# Mutating a minibinder against a coral Notch-like protein

The target was neurogenic locus notch homolog protein 1-like from the coral Montipora, and the sequence used may be a single domain of it. Its binding site centred on a short helix with exposed hydrophobic side chains, flanked by strands and followed by a polar loop.

Target sequence: MVSDTPNMRRCRPYVLHLPVICFFWLACLKSKTLANQDLSCRAFHFLPVQWGQHLESHVFMNISVGKDQCERWCLMDNKCVSVNIGSEKSPNSVICELSDSDHCQHPEDLKPRQGWTYRGAKNPCCYNPCLNNGKCLLGYTDKNYVCECPSGFTGENCENDVDECGTGSHDCNENATCANTAGNFNCTCKTGFTGDGRSCSVGHIRKLRPCSNSHACSVMMVNEDQDR

Starting minibinder, 77 residues: MKLSFGFEEAKLLLELMIEFLEEKEEEKKISKKGKEILAELKELKEEGIIPSEVKMLYSDLPDEDKKEFISFWNKKQ

All structures were computed rather than measured, as was every verdict on whether a mutation strengthened, weakened or preserved binding.

In the starting model, the binder's N-terminal strand paired with the backbone of target Phe44 and Phe46. Binder Phe5, Leu13 and Tyr58 gathered around target Met76, while binder Tyr58, Phe69, Ile70 and Trp73 lay against the target's own Trp73. Nearby, binder Asp63 and Lys66 formed salt bridges with target Lys79 and Asp77, respectively. Each candidate was built on, and compared with, the best design so far, called the baseline.

## S59N

Judged against the starting design, the S59N candidate's predicted hold on the target was firmer. Ser59, in the binder's third helix, had hydrogen-bonded to the backbone of target Met76 and Asn78 and rested against Asn78. Asparagine kept these contacts, but the binder shifted: its Asp63 reached target Met61, and its Lys55 moved away from the like charge of target Arg42 while losing a hydrogen bond to target Asn78. The benefit may have come from this reseating. S59N became the baseline.

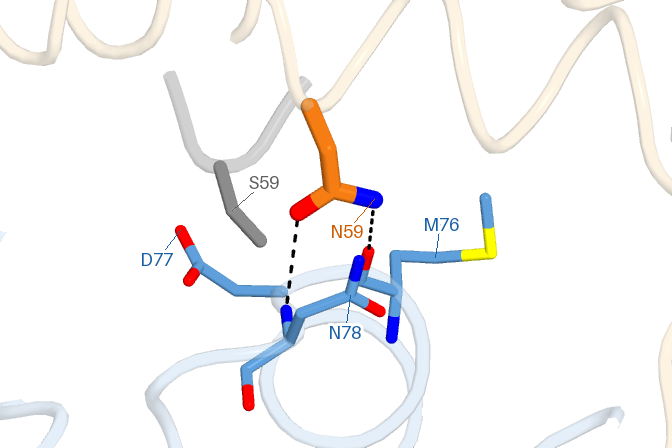
S59N beside target Met76, Asp77 and Asn78, with the old side chain in gray, the new one in orange and target residues in blue. Each close-up shows one of several predicted models, with close polar atoms joined by dashes; the text follows the consensus of the predictions, so the two can differ.

## K2P+K33A

K2P+K33A yielded a binder predicted to grip about as firmly as the baseline. Proline in the binder's strand leaned on target His45 as lysine had, although the pose moved and binder Met1 lost its backbone bond to target Phe46 and its packing against Phe46 and Glu71. Position 33, in the second helix, had no lasting contact with either side chain. The strand's tip seemed dispensable, and the baseline stayed.

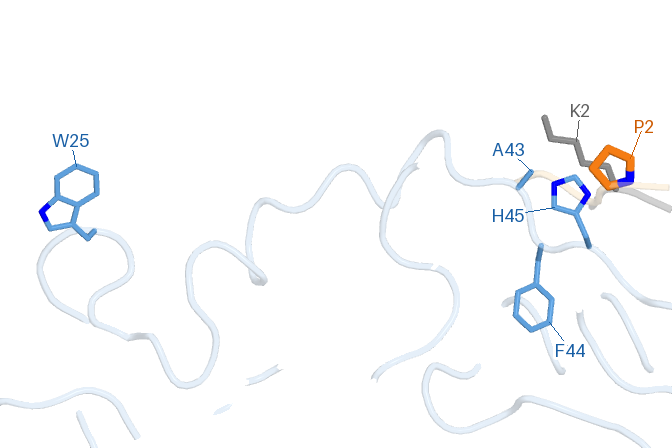
K2P with target Trp25, Ala43, Phe44 and His45.

## S4H+E40D

The S4H+E40D candidate was expected to bind about as well as the baseline. In the loop after the binder's strand, Ser4 had made a backbone hydrogen bond to target Arg72, whereas histidine only grazed target Arg72 and Leu75. In the second helix, Glu40 had brushed target Arg9 and Arg12. With the pose shifted, both Asp40 and binder Glu53 formed salt bridges to target Arg10. Gains and losses may have cancelled, or all been minor, and neither mutation was kept.

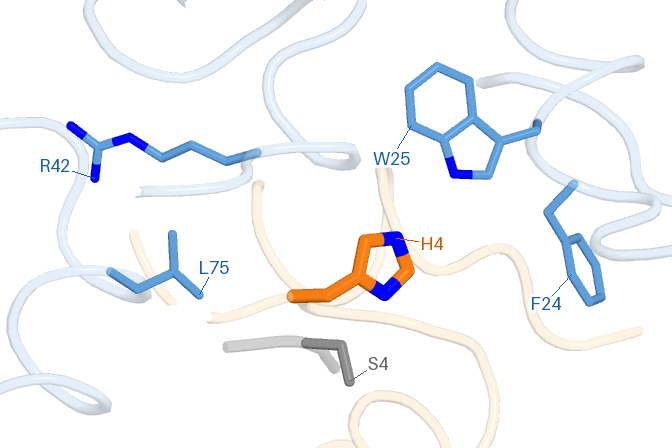
S4H with target Phe24, Trp25, Arg42 and Leu75.

## E53D

In the E53D candidate, predicted recognition of the target was intact. Shortening this acid in the binder's third helix moved its salt bridge from target Arg12 to Arg10 as the pose adjusted. Trading one arginine for another apparently offered no advantage, so Glu53 remained.

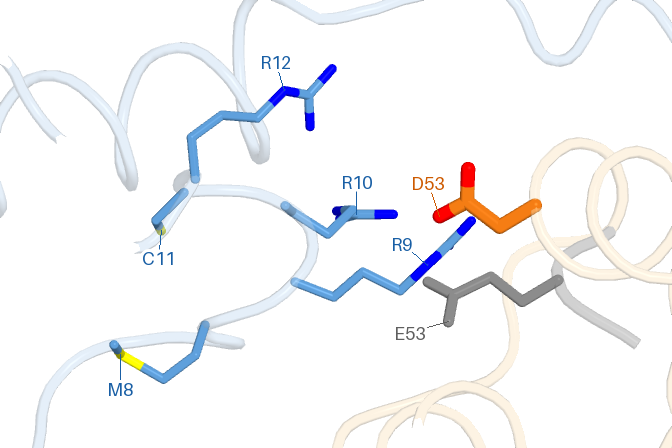
E53D beside the target stretch from Met8 to Arg12.

## K2P

With K2P alone, the modelled hold was neither firmer nor looser than the baseline's. Proline again rested on target His45, and binder Met1 again let go of target Phe46 and Glu71. Proline restricts the backbone and generally suits strands poorly, which could explain the frayed end. The mutation was not carried forward.

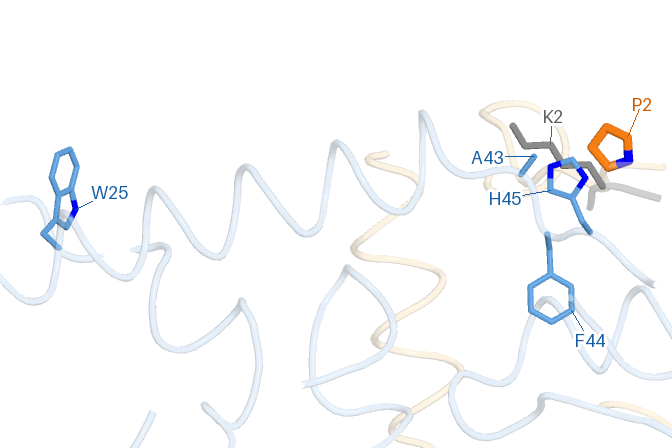
The single mutation K2P beside target Trp25 and Ala43 to His45.

## L3I

L3I gave a binder computed to grip just as firmly as the baseline. Leu3 of the binder's strand lay against target Phe46, Glu71 and Arg72. Isoleucine kept those neighbours, added target Leu75 and restored the starting design's backbone bond to target Phe44. Meanwhile, binder Met1 stopped packing against target Phe46, and binder Lys55 drifted back toward target Arg42. With no net gain, leucine stayed.

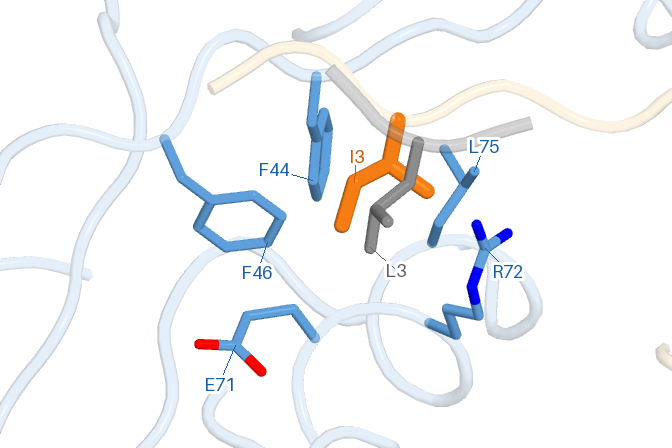
L3I among target Phe44, Phe46, Glu71, Arg72 and Leu75.

## S4Q+I70E

The S4Q+I70E candidate was predicted to bind far less avidly than the baseline. It could not be placed reliably on the target, so its new contacts were unknown. Previously, the backbone of binder Ser4 had bonded to target Arg72, and Ile70, in the fourth helix, had nestled against target Ile63 and Trp73. Burying a carboxylate against such nonpolar groups is costly, and position 4 had already tolerated histidine. I70E was therefore the likelier cause, though it was not tested alone. The pair was dropped.

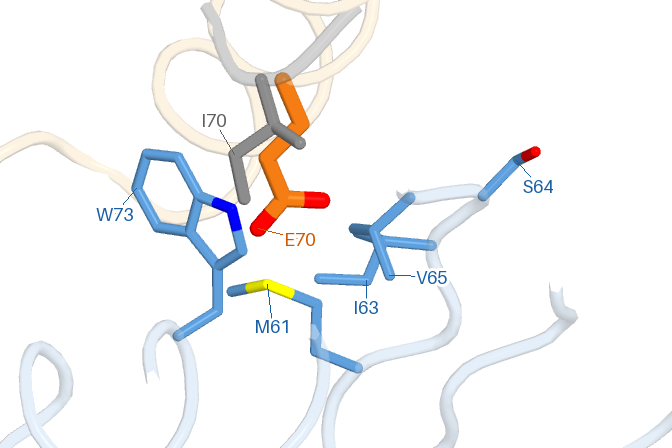
I70E, with the candidate laid onto the earlier design's pose, near target Met61, Ile63, Val65 and Trp73.

## K66H

In the K66H candidate, computed recognition was poorer than in the baseline. Lys66, in the binder's fourth helix, had lain along target Met61 and formed a salt bridge with target Asp77. Histidine, shorter and mostly neutral, kept only the packing. The pose also moved, taking binder Asp63 away from target Met61, Asp77 and its salt-bridge partner Lys79. Losing these ion pairs plausibly explained the decline, and lysine was retained.

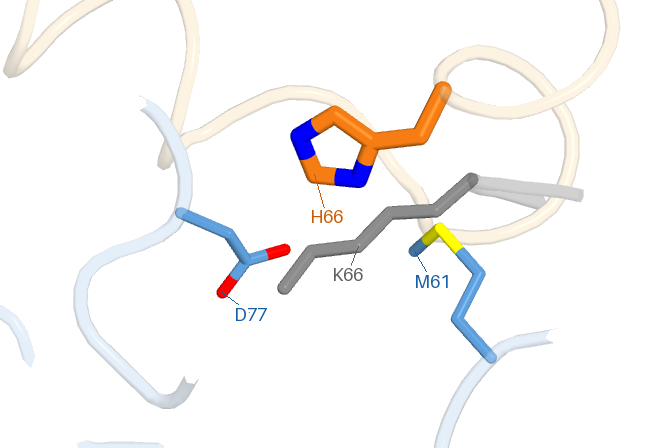
K66H with target Met61 and Asp77.

## G6S+K55Q

Against the baseline, the G6S+K55Q candidate's predicted hold was firmer. Binder loop position 6 made no persistent contact as glycine or serine. In the third helix, Lys55 had bonded to the backbone of target Leu75 and touched target Met76, whereas glutamine bonded to the backbone of target Arg42. A neutral amide may sit more comfortably than lysine beside that arginine.

As the binder resettled, its Glu9 gained a salt bridge to target Arg72, its Asn59 met target Asp77, and its Lys67 bonded to the backbone of target Asn62, while its Met1 lost packing against target Phe46. Neither mutation was tested alone, so the credit belonged to the pair. Both joined S59N in the new baseline.

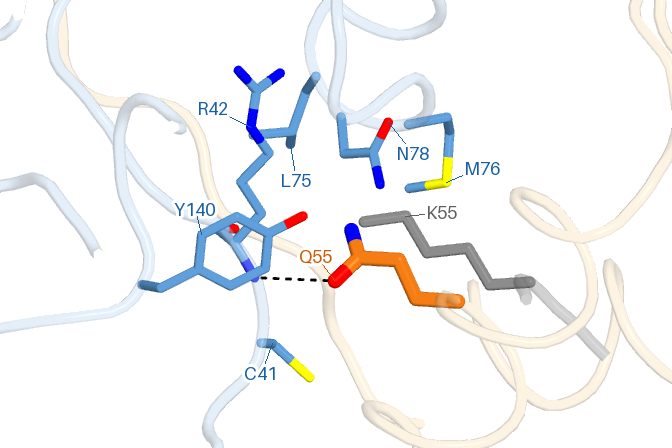
K55Q among target Cys41, Arg42, Leu75, Met76, Asn78 and Tyr140.

## K66A+K67E

K66A+K67E yielded a binder predicted to grip far less firmly than the new baseline. These fourth-helix lysines had supplied packing against target Met61, the salt bridge to target Asp77 and a hydrogen bond to the backbone of target Asn62. Neither replacement engaged the target steadily. New contacts in the shifted pose, including a hydrogen bond from binder Tyr58 to target Asp77, did not compensate. The result agreed with K66H in pointing to the Lys66 salt bridge, although the charge reversal at 67 may also have contributed. Both mutations were discarded.

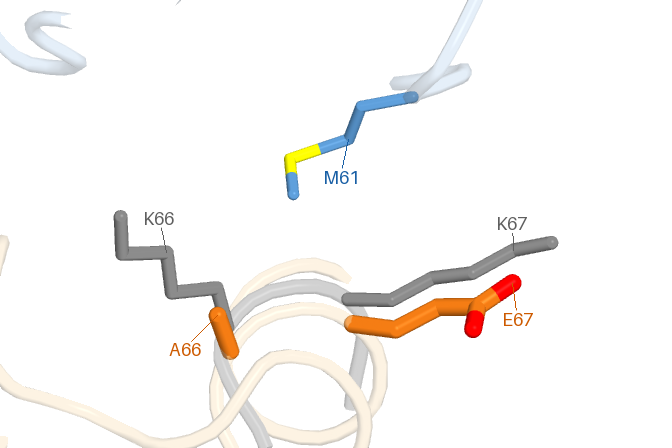
K66A+K67E near target Met61, with the old binder laid onto the new pose.

## E43Y

The E43Y candidate was expected to bind about as avidly as the baseline. Glu43, in the binder's second helix, had no regular partner on the target. Tyrosine reached target Arg12, and binder Gln55 picked up contact with target Met76. This added packing seemed to count for little, and the baseline was unchanged.

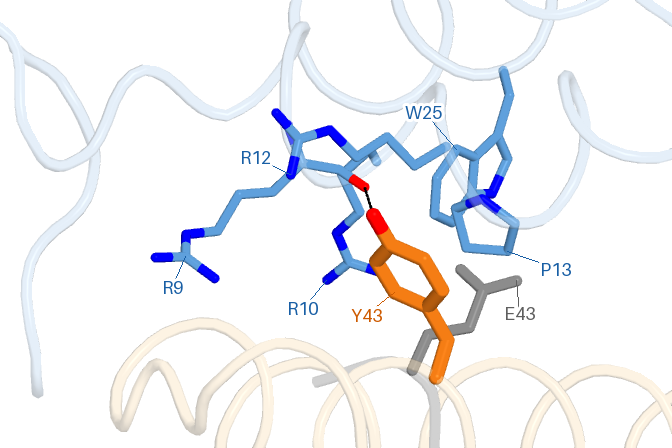
E43Y with target Arg9, Arg10, Arg12, Pro13 and Trp25.

## K2E+W73F

In the K2E+W73F candidate, modelled recognition was preserved. Glutamate in the binder's strand lay against target His45 as lysine had, suggesting that charge mattered little there. In the fourth helix, phenylalanine maintained the contact with target Trp73, so a smaller ring appeared sufficient. Binder Met1 also reached target Arg119, and binder Gln55 touched target Met76. Neither mutation was adopted.

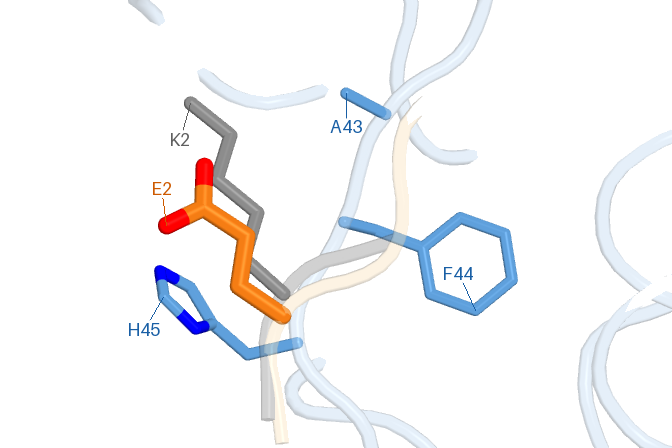
K2E beside target Ala43, Phe44 and His45.

## L3Y+D63F

Compared with the baseline, the L3Y+D63F candidate's computed hold was looser. Tyrosine at binder position 3 preserved the backbone pairing with target Phe44 and the packing against target Phe46, Glu71 and Arg72. In the fourth helix, Phe63 still touched target Met61 and removed a like charge from beside target Asp77, but it forfeited the salt bridge to target Lys79. That loss was the most visible explanation, though a cost from the bulkier tyrosine could not be excluded. The pair was set aside.

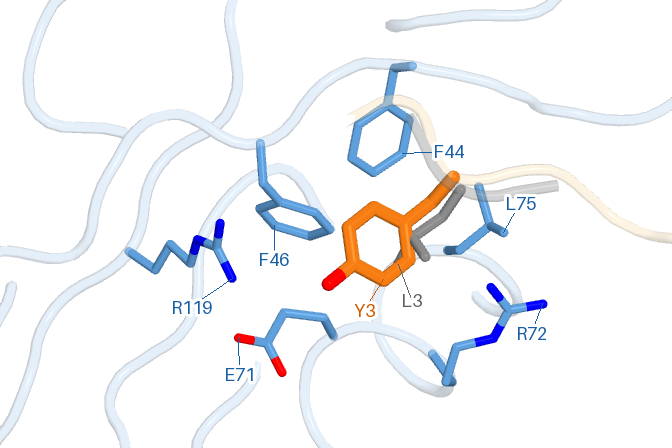
L3Y among target Phe44, Phe46, Glu71, Arg72, Leu75 and Arg119.

## F5Y

F5Y produced a binder whose predicted grip matched the baseline's. Either ring at this binder loop position rested against target Cys41 and Met76. The added hydroxyl found no new partner, and Phe5 stayed.

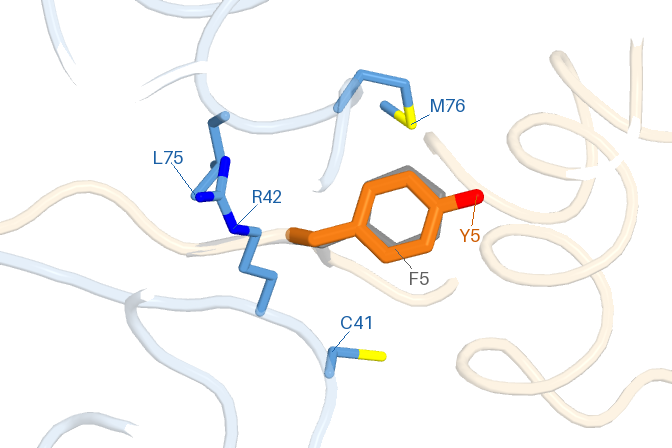
F5Y with target Cys41, Arg42, Leu75 and Met76.

## E43R+L44A

The E43R+L44A candidate was predicted to bind about as well as the baseline. Neither original residue in the binder's second helix had engaged the target steadily. Arginine merely skimmed target Tyr14, and alanine made no lasting contact, consistent with both lying outside the main interface. They were not kept.

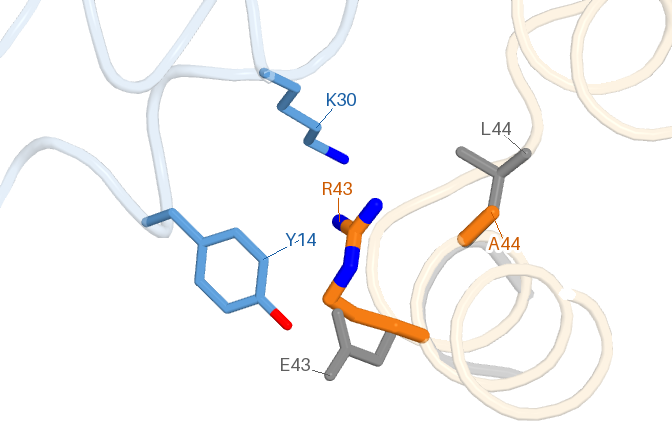
E43R+L44A with target Tyr14 and Lys30, the old binder laid onto the new pose.

## E43S

With E43S, computed recognition remained at the baseline's level. Serine, like glutamate, found no stable partner on the target. Acidic, aromatic, basic and small polar residues had thus all behaved alike at binder position 43, and glutamate was left in place.

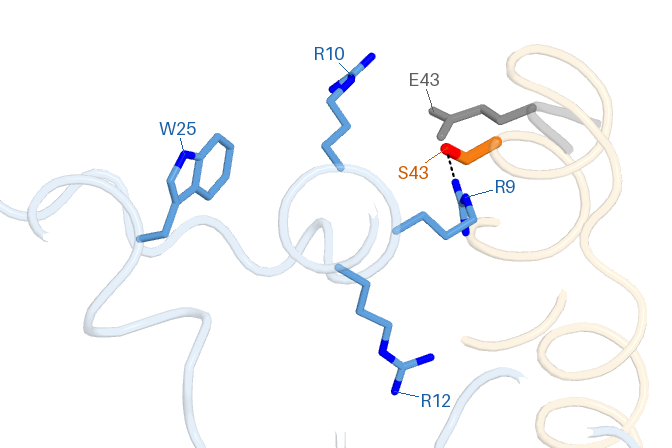
E43S with target Arg9, Arg10, Arg12 and Trp25.

## L3M+L44F

The L3M+L44F candidate's modelled hold was neither tighter nor looser than the baseline's. Methionine in the binder's strand reproduced leucine's backbone bond to target Phe44 and its packing against target Phe46, Glu71 and Arg72, as a flexible hydrophobic residue of similar size might. Binder position 44 still had no steady contact as phenylalanine. The baseline stood.

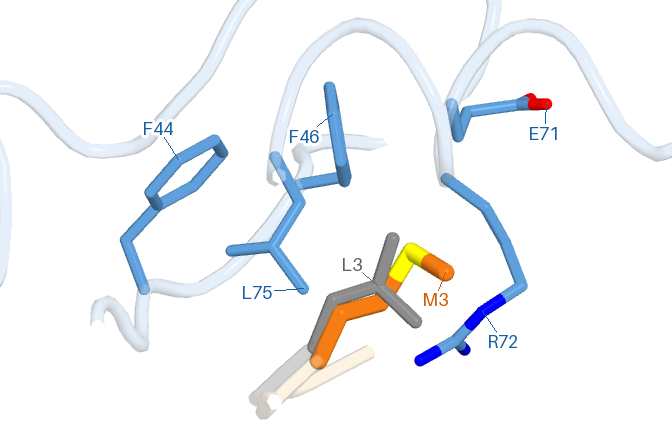
L3M among target Phe44, Phe46, Glu71, Arg72 and Leu75.

## I70Y

I70Y yielded a binder predicted to grip far less firmly than the baseline. Tyrosine in the fourth helix kept isoleucine's contacts with target Ile63 and Trp73 and added target Met61. Other contacts appeared too, including a salt bridge from binder Glu40 to target Arg10. However, binder Asp63 left target Met61, and binder Lys67 lost its bond to the backbone of target Asn62. The contacts alone did not explain so large a drop. Possibly the long, polar-tipped ring fitted poorly in a space suited to a compact aliphatic group. Ile70 was retained.

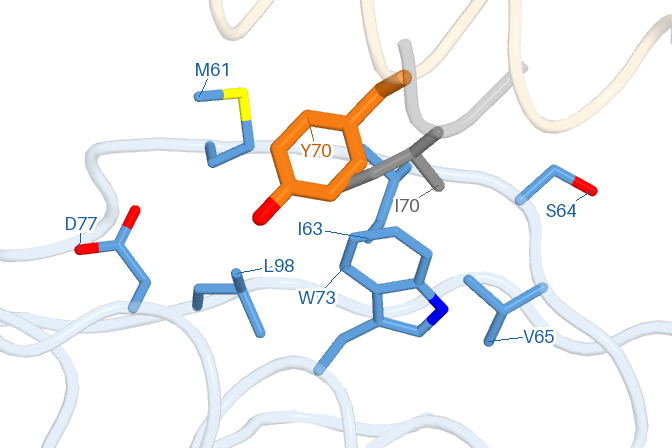
I70Y among target Met61, Ile63, Val65, Trp73, Asp77 and Leu98.

## The final design: G6S+K55Q+S59N

The best design carried G6S+K55Q+S59N. It was predicted to bind far better than the starting minibinder, and its interface was modelled with confidence.

Final sequence: MKLSFSFEEAKLLLELMIEFLEEKEEEKKISKKGKEILAELKELKEEGIIPSEVQMLYNDLPDEDKKEFISFWNKKQ

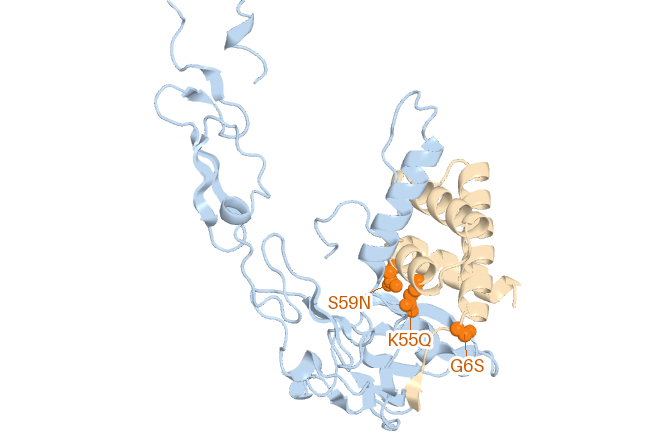
The final complex, with the target in pale blue, the binder in pale orange and the side chains of G6S+K55Q+S59N as orange spheres.

## What this target wanted from a binder

The predictions favored hydrophobic cover for target Trp73 and Met76, supplied by aromatic residues at binder positions 5, 58, 69 and 73 and a compact isoleucine at 70. Beside that core, they favored complementary charges, with binder Lys66 facing target Asp77 and probably binder Asp63 facing target Lys79. The gains came with neutral amides bonded to the target's backbone: binder Asn59, and Gln55 in combination with Ser6. The binder's strand paired with target Phe44 and Phe46 and accepted leucine, isoleucine or methionine at position 3.

Mutations at binder positions 2, 33, 40, 43, 44 and 53 made little predicted difference, even when they added contacts with the target's N-terminal arginines. The changes to avoid clustered in the binder's fourth helix: tyrosine at 70, loss of the lysine at 66 and, on the less certain evidence of paired mutations, glutamate at 67 or 70 and loss of the acid at 63.